The target is an N-acetyltransferase domain-containing protein from Gammaproteobacteria.

Target sequence: MTNKVIIRSAETRDIAAVLPLMHKLAEFEGYRHQFKVTASSLRTIIEQNNDTGIVVADSADAIVGYLAYYYLPFTYDLSPWLVIKELFVCANARNRGVGQALFAQARHLCASKGGHKIKWEVLTQNHNAQRFYQRCGAQLEDEWRIMSLRVPPA

Starting minibinder sequence: MTALEKFENILKELEKEYVVFVFILPVDGKEIRAAFIRKEGEEDGPYIEFYLYEDDSLDYKVH

Here is the predicted structure of the unmutated complex.
């Protein structure tokens, strides 16, 4: 009776709805030119059912958001740490708790594997996302820096 | 009264004064029912997560 939103693992039938959302996130965060995810690569992620996954927000058979994550394969406390790589909610579904529910599902998934830590990156200029995460209980890390090194093609 | 009926009745009372959003969160073949409750117009303000688990336990978390 109530229009319930289901926060579930993505299935292959969701690829057509999820891929455009990934494009929108890539545009917003400025890496559209380097975006290489395809329907085929997304199918592999969904079907692999290992330490990588995608969660979707399904509102009456419309996908209104997603969260892409993986577990670190090695941690110093040997517990699985969940890393959120992407979190996106459609503009017309914002402010209806979908982001909070996607994040809550990540917490439940992590806990179900015995994990106790979730990590992710947020753009320094994305103050709205930072406020959202802090409201959800997250803390900015300031004791570590993220380093990168480009590796040229072999 | 079942735990589900208690959960739904609490939400009905809360909806008189708050905005309530309800979700289904399946984890490992079990369903978690989640409600997110906040004051109208306070989308960046405090909110409550209210949960019903399959073992009929209830829980909440304040943000």
């Amino acid at each position: 009776m109530t229009n319930k939103v289901i926060i579930r693992s993505a299935e292959t039938r969701d690829i057509a709805a999820v891929l455009p959302l990934m494009h929108k996130l890539a545009e917003f965060e400025g890496y559209r030119h380097q975006f290489k995810v395809t329907a085929s690569s997304l199918r592999t992620i969904i079907e692999q059912n290992n330490d990588t996954g995608i969660v979707v927000a399904d509102s009456a058979d419309a996908i209104v958001g997603y969260l892409a994550y993986y577990y670190l394969p090695f941690t110093y406390d040997l517990s699985p740490w969940l890393v959120i790589k992407e979190l996106f909610v459609c503009a017309n579904a914002r402010n209806r708790g979908v982001g909070q529910a996607l994040f809550a599902q990540a917490r439940h998934l992590c806990a179900s594997k015995g994990g106790h830590k979730i990590k992710w990156e947020v753009l320094t200029q994305n103050h709205n996302a930072q406020r959202f995460y802090q409201r959800c209980g997250a803390q900015l890390e300031d004791e570590w820096r993220i380093m990168s090194l480009r590796v040229p093609p072999a | 009264m079942t735990a589900l009926e208690k959960f739904e009745n609490i939400l009905k009372e809360l909806e008189k004064e708050y905005v309530v959003f309800v979700f289904i969160l399946p984890v490992d073949g079990k369903e978690i029912r989640a409600a997110f409750i906040r004051k109208e117009g306070e989308e960046d303000g405090p909110y409550i997560e209210f949960y019903l688990y399959e073992d009929d336990s209830l829980d909440y978390k304040v943000h």

All structures here are computed models, so every effect on binding is a prediction rather than a measurement.

The first variant changes the binder's Leu25 to Ile, Arg38 to His and Glu49 to Ala, and is predicted to destabilize the complex severely. No reliable binding arrangement emerges, so the new contacts are unknown. In the starting design, Leu25 rests against the target's Ile7, Ala104 and Gln105, Arg38 hydrogen-bonds to its Asn95 backbone, and Glu49 forms a salt bridge with its Arg107. Any of these could matter, and the starting design remains the running best.

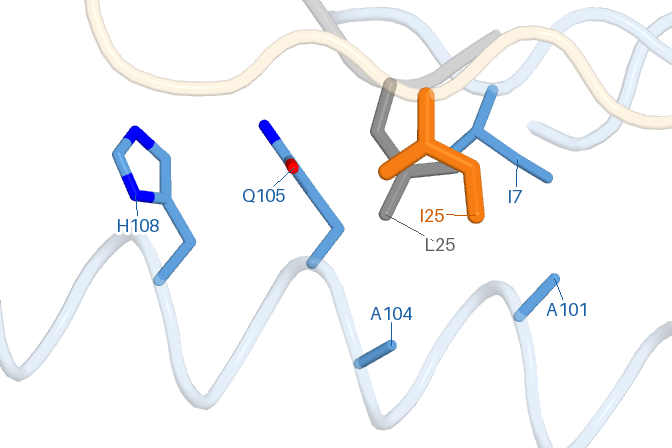
Leu25 to Ile near the target's Ile7, Ala104 and Gln105, with the old side chain gray, the new one orange and target residues blue. The close-ups each come from a single predicted structure, whose polar contacts are dashed; some don't hold up in repeat predictions, and the text doesn't count them.

With Phe23 to Asn, Ile24 to Phe and Tyr47 to Phe, the modelled interaction gets weaker. Phe23 covers a largely nonpolar target patch of Val5, Ile7, Gly97, Val98 and Ala101, whereas Asn touches Ile7 and hydrogen-bonds to Gln105 and the Ala101 backbone. The binder docks differently: position 24 loses its backbone pairing with the target's Val5 and Ile7, and position 47 leaves the target's Gln100 and Arg135. The new polar contacts seem a poor exchange for burial and strand pairing.

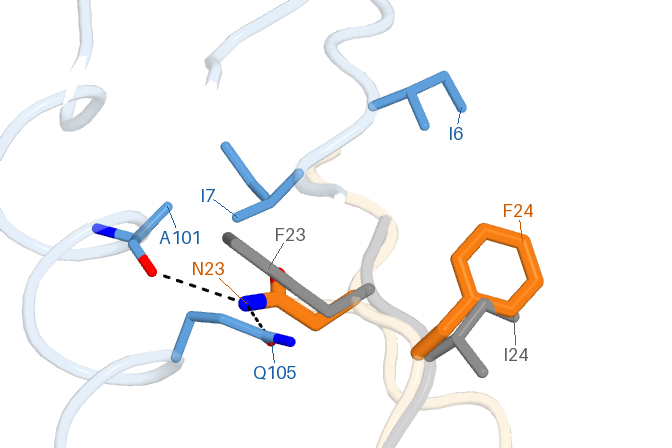
Phe23 to Asn and Ile24 to Phe near the target's Ile6, Ile7, Ala101 and Gln105, with the old binder laid onto the new pose.

Val27 to Phe together with Phe36 to Tyr is predicted to stabilize the complex. Val27 only grazes the target, while the larger ring settles against its Leu109 and Ser112. On the binder's second strand, Tyr36 keeps the contact with the target's Gln100 and trades Ala101 for Arg96 and Gly97. Fuller surface coverage may outweigh the loss of Glu49's salt bridge, though neither substitution can be credited alone. Both enter the running best.

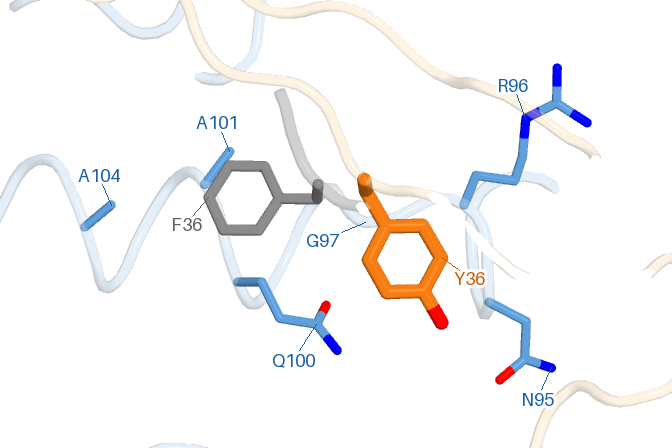
Phe36 to Tyr beside the target's Arg96, Gly97, Gln100 and Ala101.

Combining Phe21 to Trp, Ile24 to Met and Tyr47 to Phe makes the modelled interaction much weaker. Phe21 leans on the target's Arg96, and Trp extends to Asn3, Val5, Ala93 and Val98 as well. However, the binder shifts: Met24 lacks the backbone bond to the target's Ile7, Leu25 leaves its Ala104 and Gln105, and Phe47 makes no lasting contact. Extra contact at one end of the strand apparently cannot make up for loosening its middle.

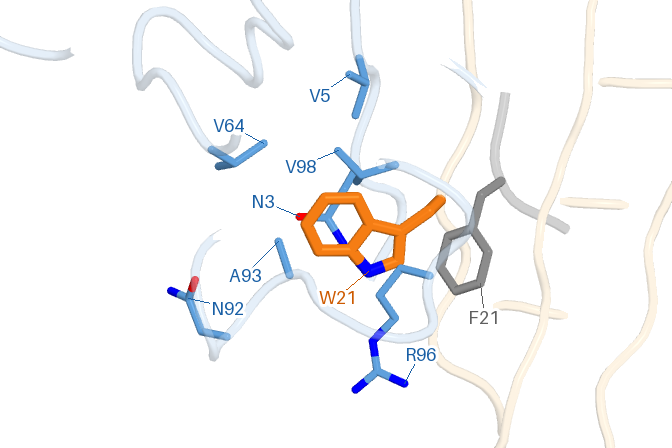
Phe21 to Trp among the target's Asn3, Val5, Ala93, Arg96 and Val98.

A large destabilization is predicted for Phe21 to Asp, Phe23 to Thr and Pro26 to Trp. Asp21 still touches the target's Arg96, but small Thr23 retains only Val5 and Ala101 from the nonpolar patch. Trp26 gains a backbone bond with the target's Ile7 while giving up proline's contacts with Ile6 and Arg8. The binder's Val22 also unpairs from the target's Val5. Stripping two rings from the first strand is a plausible cause, and the running best stands.

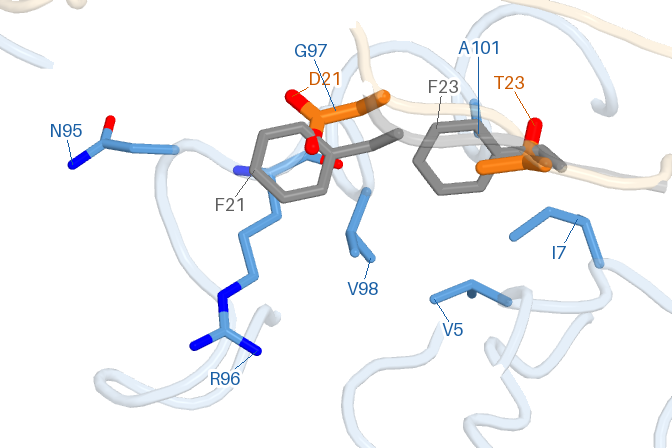
Phe23 to Thr and Phe21 to Asp facing the target's Val5, Ile7, Arg96, Val98 and Ala101.

Phe21 to Leu with Arg33 to Pro weakens the modelled interaction. Leu21 adds the target's Val5, Gly97 and Val98 to its Arg96 contact, but the binder's Phe23 loses Gly97 and Val98, so coverage is partly just redistributed. Pro33 removes a positive charge from beside the target's Lys4, which should help. Proline also lacks a backbone NH, however, and may disturb the binder's second strand.

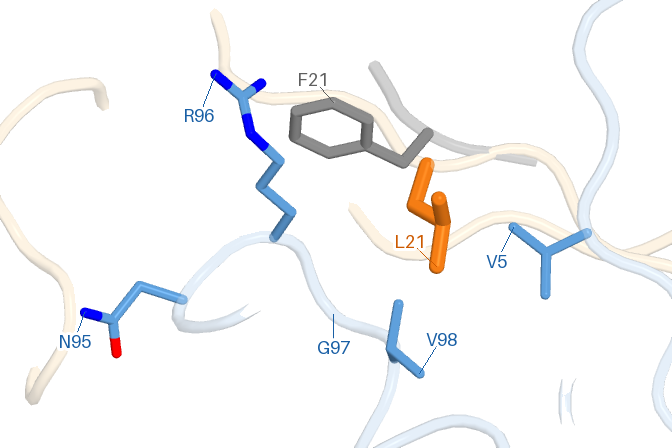
Phe21 to Leu near the target's Val5, Arg96, Gly97 and Val98.

The variant carrying Ile32 to Met, Glu43 to Val and Tyr51 to Arg is predicted to destabilize the complex greatly. Met32 loses isoleucine's contact with the target's His108, while loop position 43 still touches its Asn95. Tyr51 lies against the target's Ala104 and hydrogen-bonds to its Arg107, and Arg replaces both interactions with a positive charge close to that same arginine. Repulsion and lost packing probably both contribute.

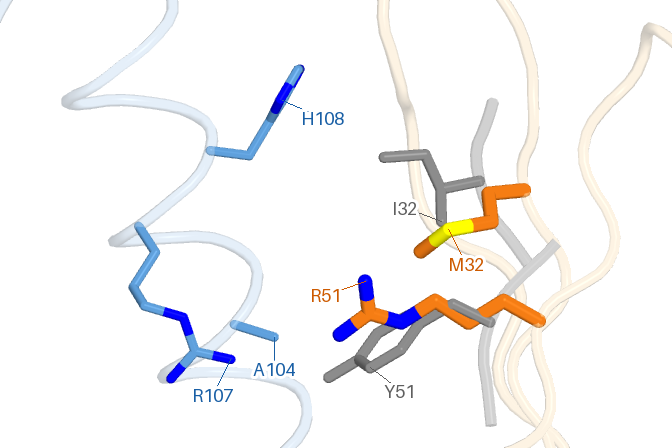
Tyr51 to Arg and Ile32 to Met opposite the target's Ala104, Arg107 and His108.

Pro26 to Glu, on its own, makes the modelled interaction stronger. Glu gives up the contact with the target's Arg8 but keeps Ile6 and the backbone hydrogen bond to Gln105. Unlike proline, it has a backbone NH, and it now pairs with the target's Ile7. Extending the strand pairing while still covering Ile6 is a likely explanation; Trp here also paired, but missed Ile6. Elsewhere, the binder's Asp28 bonds to the target's Ser112 and Asp44 forms a salt bridge with its Arg135. Glu26 joins the running best.

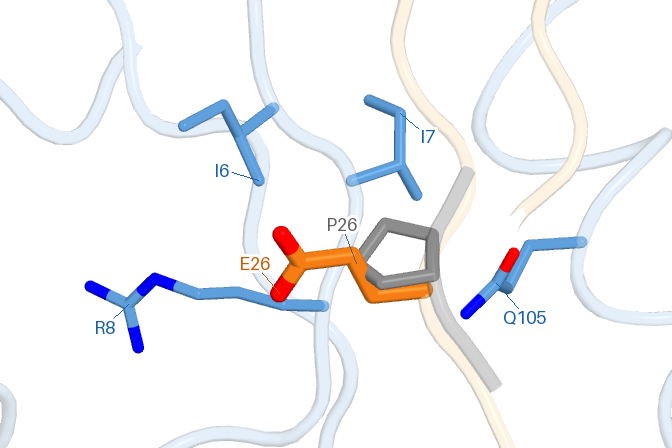
Pro26 to Glu alongside the target's Ile6, Ile7, Arg8 and Gln105.

Tyr47 to Phe alone leaves the predicted stability essentially unchanged. The ring on the binder's third strand still meets the target's Gln100, but both the packing and the hydrogen bond with its Arg135 disappear. The hydroxyl thus looks dispensable, which suggests that the earlier variants containing Phe47 suffered mainly from their other substitutions. Tyr47 stays for now.

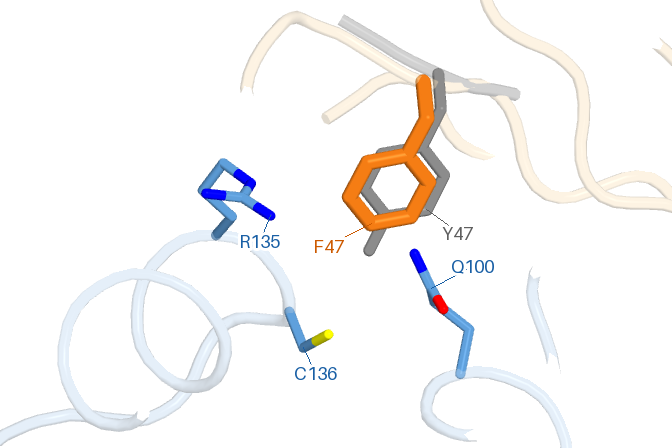
Tyr47 to Phe near the target's Gln100, Arg135 and Cys136.

The modelled interaction gets far weaker with Glu15 to Leu, Ile24 to Glu and Arg38 to Tyr. Position 15, in the binder's helix, scarcely reaches the target with either residue, and Tyr38 preserves the bond to the target's Asn95 backbone. Glu24 keeps its strand pairing and gains a salt bridge with the target's Lys4. Next door, though, the binder's Phe23 loses Ile7, Gly97 and Val98, with Phe21 picking up the latter two. This displacement may cost more than the salt bridge returns.

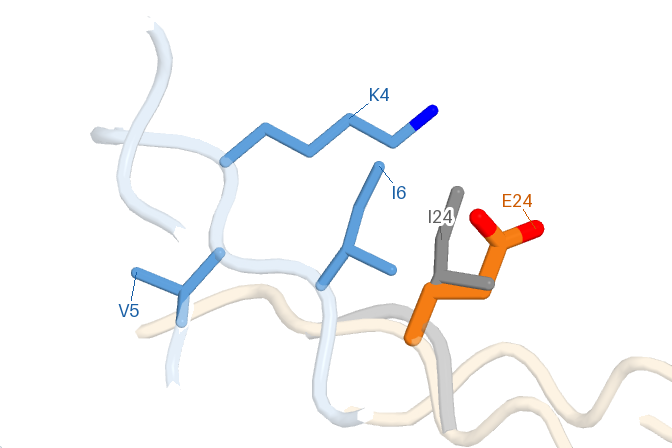
Ile24 to Glu beside the target's Lys4, Val5 and Ile6.

Glu40 to Asn has no appreciable effect on the modelled interaction. Neither side chain in this binder loop makes lasting contact with the target, so the lost charge seems to matter little. The substitution is not kept.

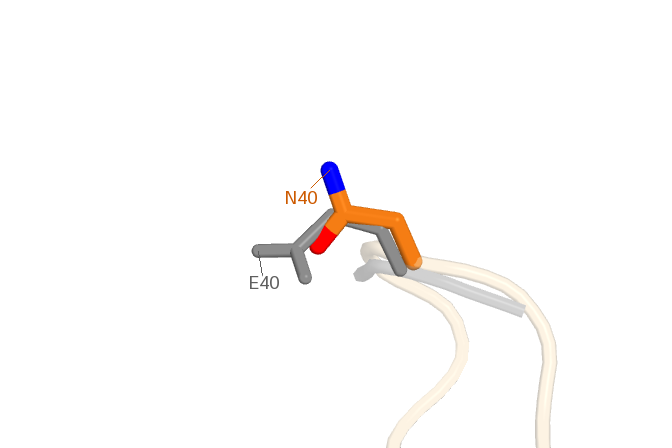
Glu40 to Asn, with no target residue close enough to draw.

Predicted stability also holds steady with Leu4 to Lys. This position in the binder's helix is away from the interface before and after, which fits the tolerance of a new charge. The running best retains Leu4.

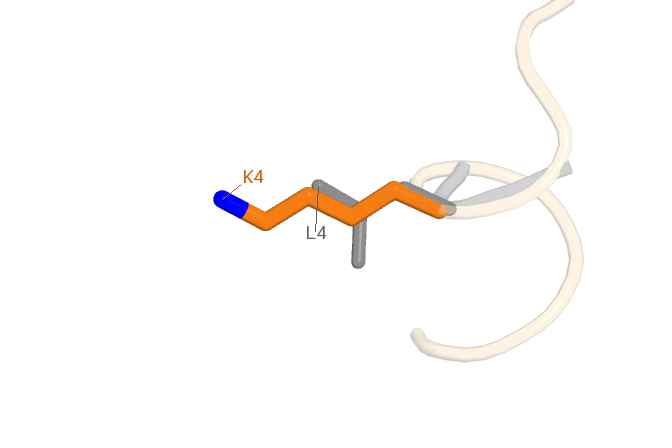
Leu4 to Lys, with no target residue near enough to show.

Together, Phe21 to Ser, Glu26 to Thr and His63 to Leu are predicted to destabilize the complex. Ser21 swaps ring packing against the target's Arg96 for a hydrogen bond to its backbone. Thr26 keeps the existing backbone bonds and adds a side-chain bond to the target's Ile7 backbone, but no longer covers Ile6. At the binder's C terminus, Leu63 loses histidine's contacts with the target's Cys136 and Arg135 backbone. Added hydrogen bonds again appear not to repay lost packing.

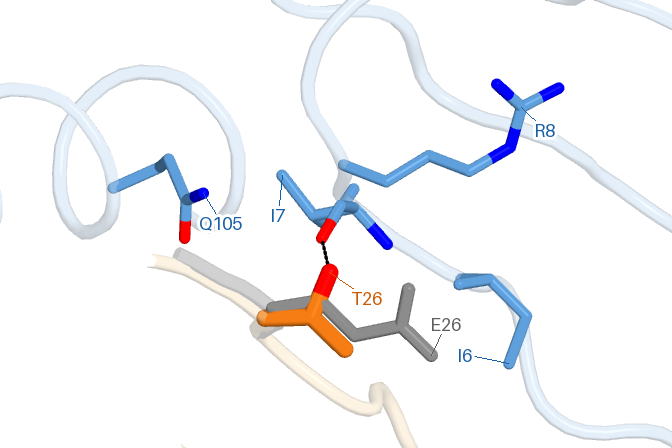
Glu26 to Thr next to the target's Ile6, Ile7, Arg8 and Gln105.

Phe21 to Tyr, Tyr47 to Trp and Tyr53 to Asn strengthen the modelled interaction. Tyr21 keeps a ring against the target's Arg96, and Asn53 gives up only a glancing contact with its His108. Trp47 leaves the target's Arg135 and lies along the helix at Gln100, Ala101 and Ala104, where small alanines leave room for a broad ring. The binder's Glu49 gains a hydrogen bond to the target's His108, while Tyr51 loses both His108 and Arg107. Better helix coverage may explain the gain, but no substitution is isolated. All three enter the running best.

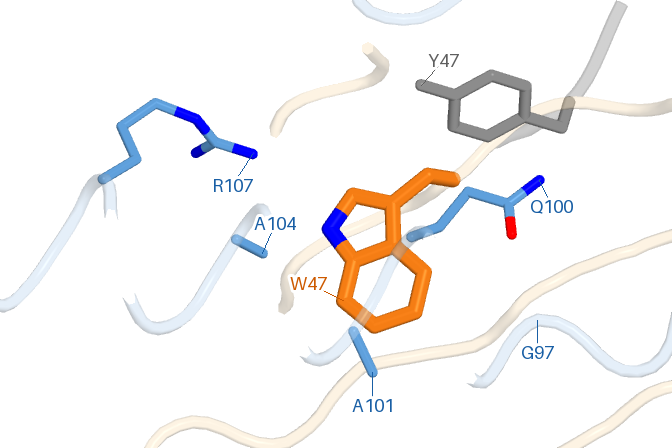
Tyr47 to Trp by the target's Gln100, Ala101 and Ala104, with the old binder laid onto the new pose.

Glu26 to Tyr makes no meaningful difference to the predicted stability. Tyr keeps the contact with the target's Ile6 and the backbone bonds to its Ile7 and Gln105. This supports the inference that the position needs a backbone NH and reach toward Ile6 more than a negative charge. Glu26 is retained.

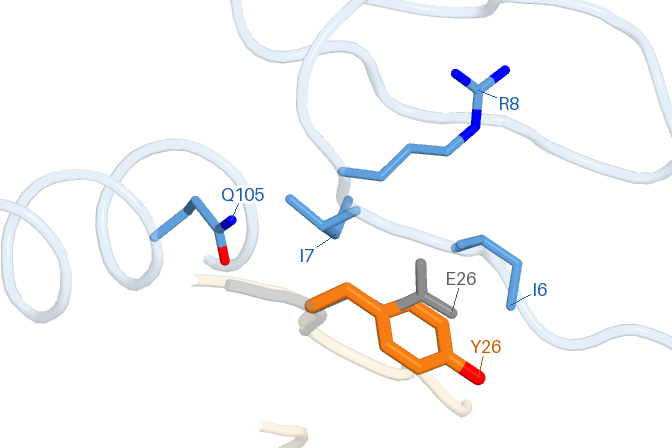
Glu26 to Tyr alongside the target's Ile6, Ile7, Arg8 and Gln105.

With Phe27 to Trp and Trp47 to Phe, the modelled interaction stays about as strong. Trp27 keeps the target's His108 and exchanges Gln105 for Leu109, while Phe47 touches the same Gln100, Ala101 and Ala104 as Trp. The binder's His63 also reaches the target's Arg107. Both positions seem to accept either ring, although opposing effects could cancel. Neither substitution is kept.

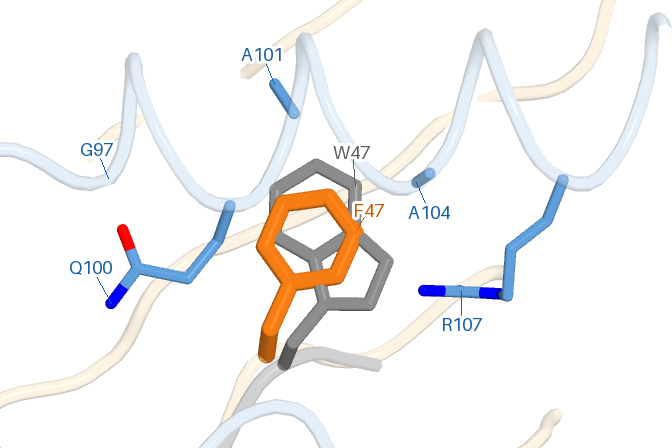
Trp47 to Phe against the target's Gln100, Ala101 and Ala104.

The best design overall carries Tyr21, Glu26, Phe27, Tyr36, Trp47 and Asn53. Its interface is modelled with confidence, and it is predicted to form a much more stable complex than the starting design.

Final sequence: MTALEKFENILKELEKEYVVYVFILEFDGKEIRAAYIRKEGEEDGPWIEFYLNEDDSLDYKVH

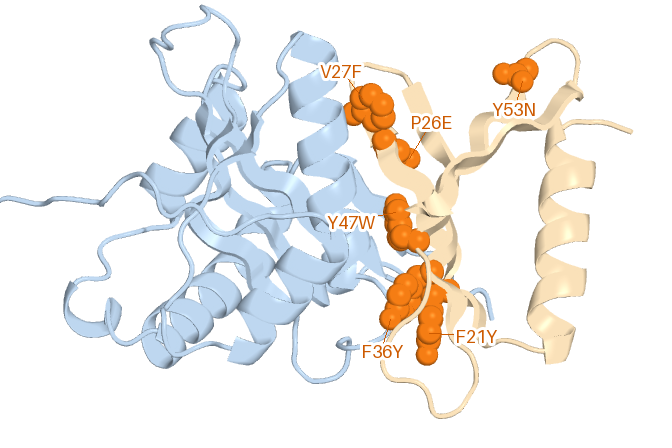
The whole final complex, with the target pale blue, the binder pale orange and side chains that differ from the start as orange spheres.

The predictions favor a binder whose first strand pairs with the target's Val5 and Ile7 through the backbones of positions 22, 24 and 26. Along that strand, they favor Phe23 on the nonpolar patch, Ile24 against the target's Lys4 and Ile6, and Leu25 between its Ile7 and helix. Position 26 does best with a non-proline residue that also covers Ile6, such as Glu or Tyr.

Around this core, the models prefer aromatic rings: Phe or Tyr at 21 against the target's Arg96, Phe or Trp at 27 near its His108, Tyr at 36 over its Gly97 and Gln100, and Trp or Phe at 47 over its Ala101 and Ala104. The binder's Ile32 adds packing on His108. At the rim, the binder's Asp44 and Glu49 complement the target's Arg135 and Arg107, while Asp28 and Arg38 hydrogen-bond to its Ser112 and Asn95 backbone.

The predictions argue against small polar residues at binder positions 21 and 23, positive charge facing the target's Arg107, proline in the binder's interface strands, and new contacts that displace Phe23 or Leu25. Most of these warnings come from combined substitutions, so they are tentative for any single residue.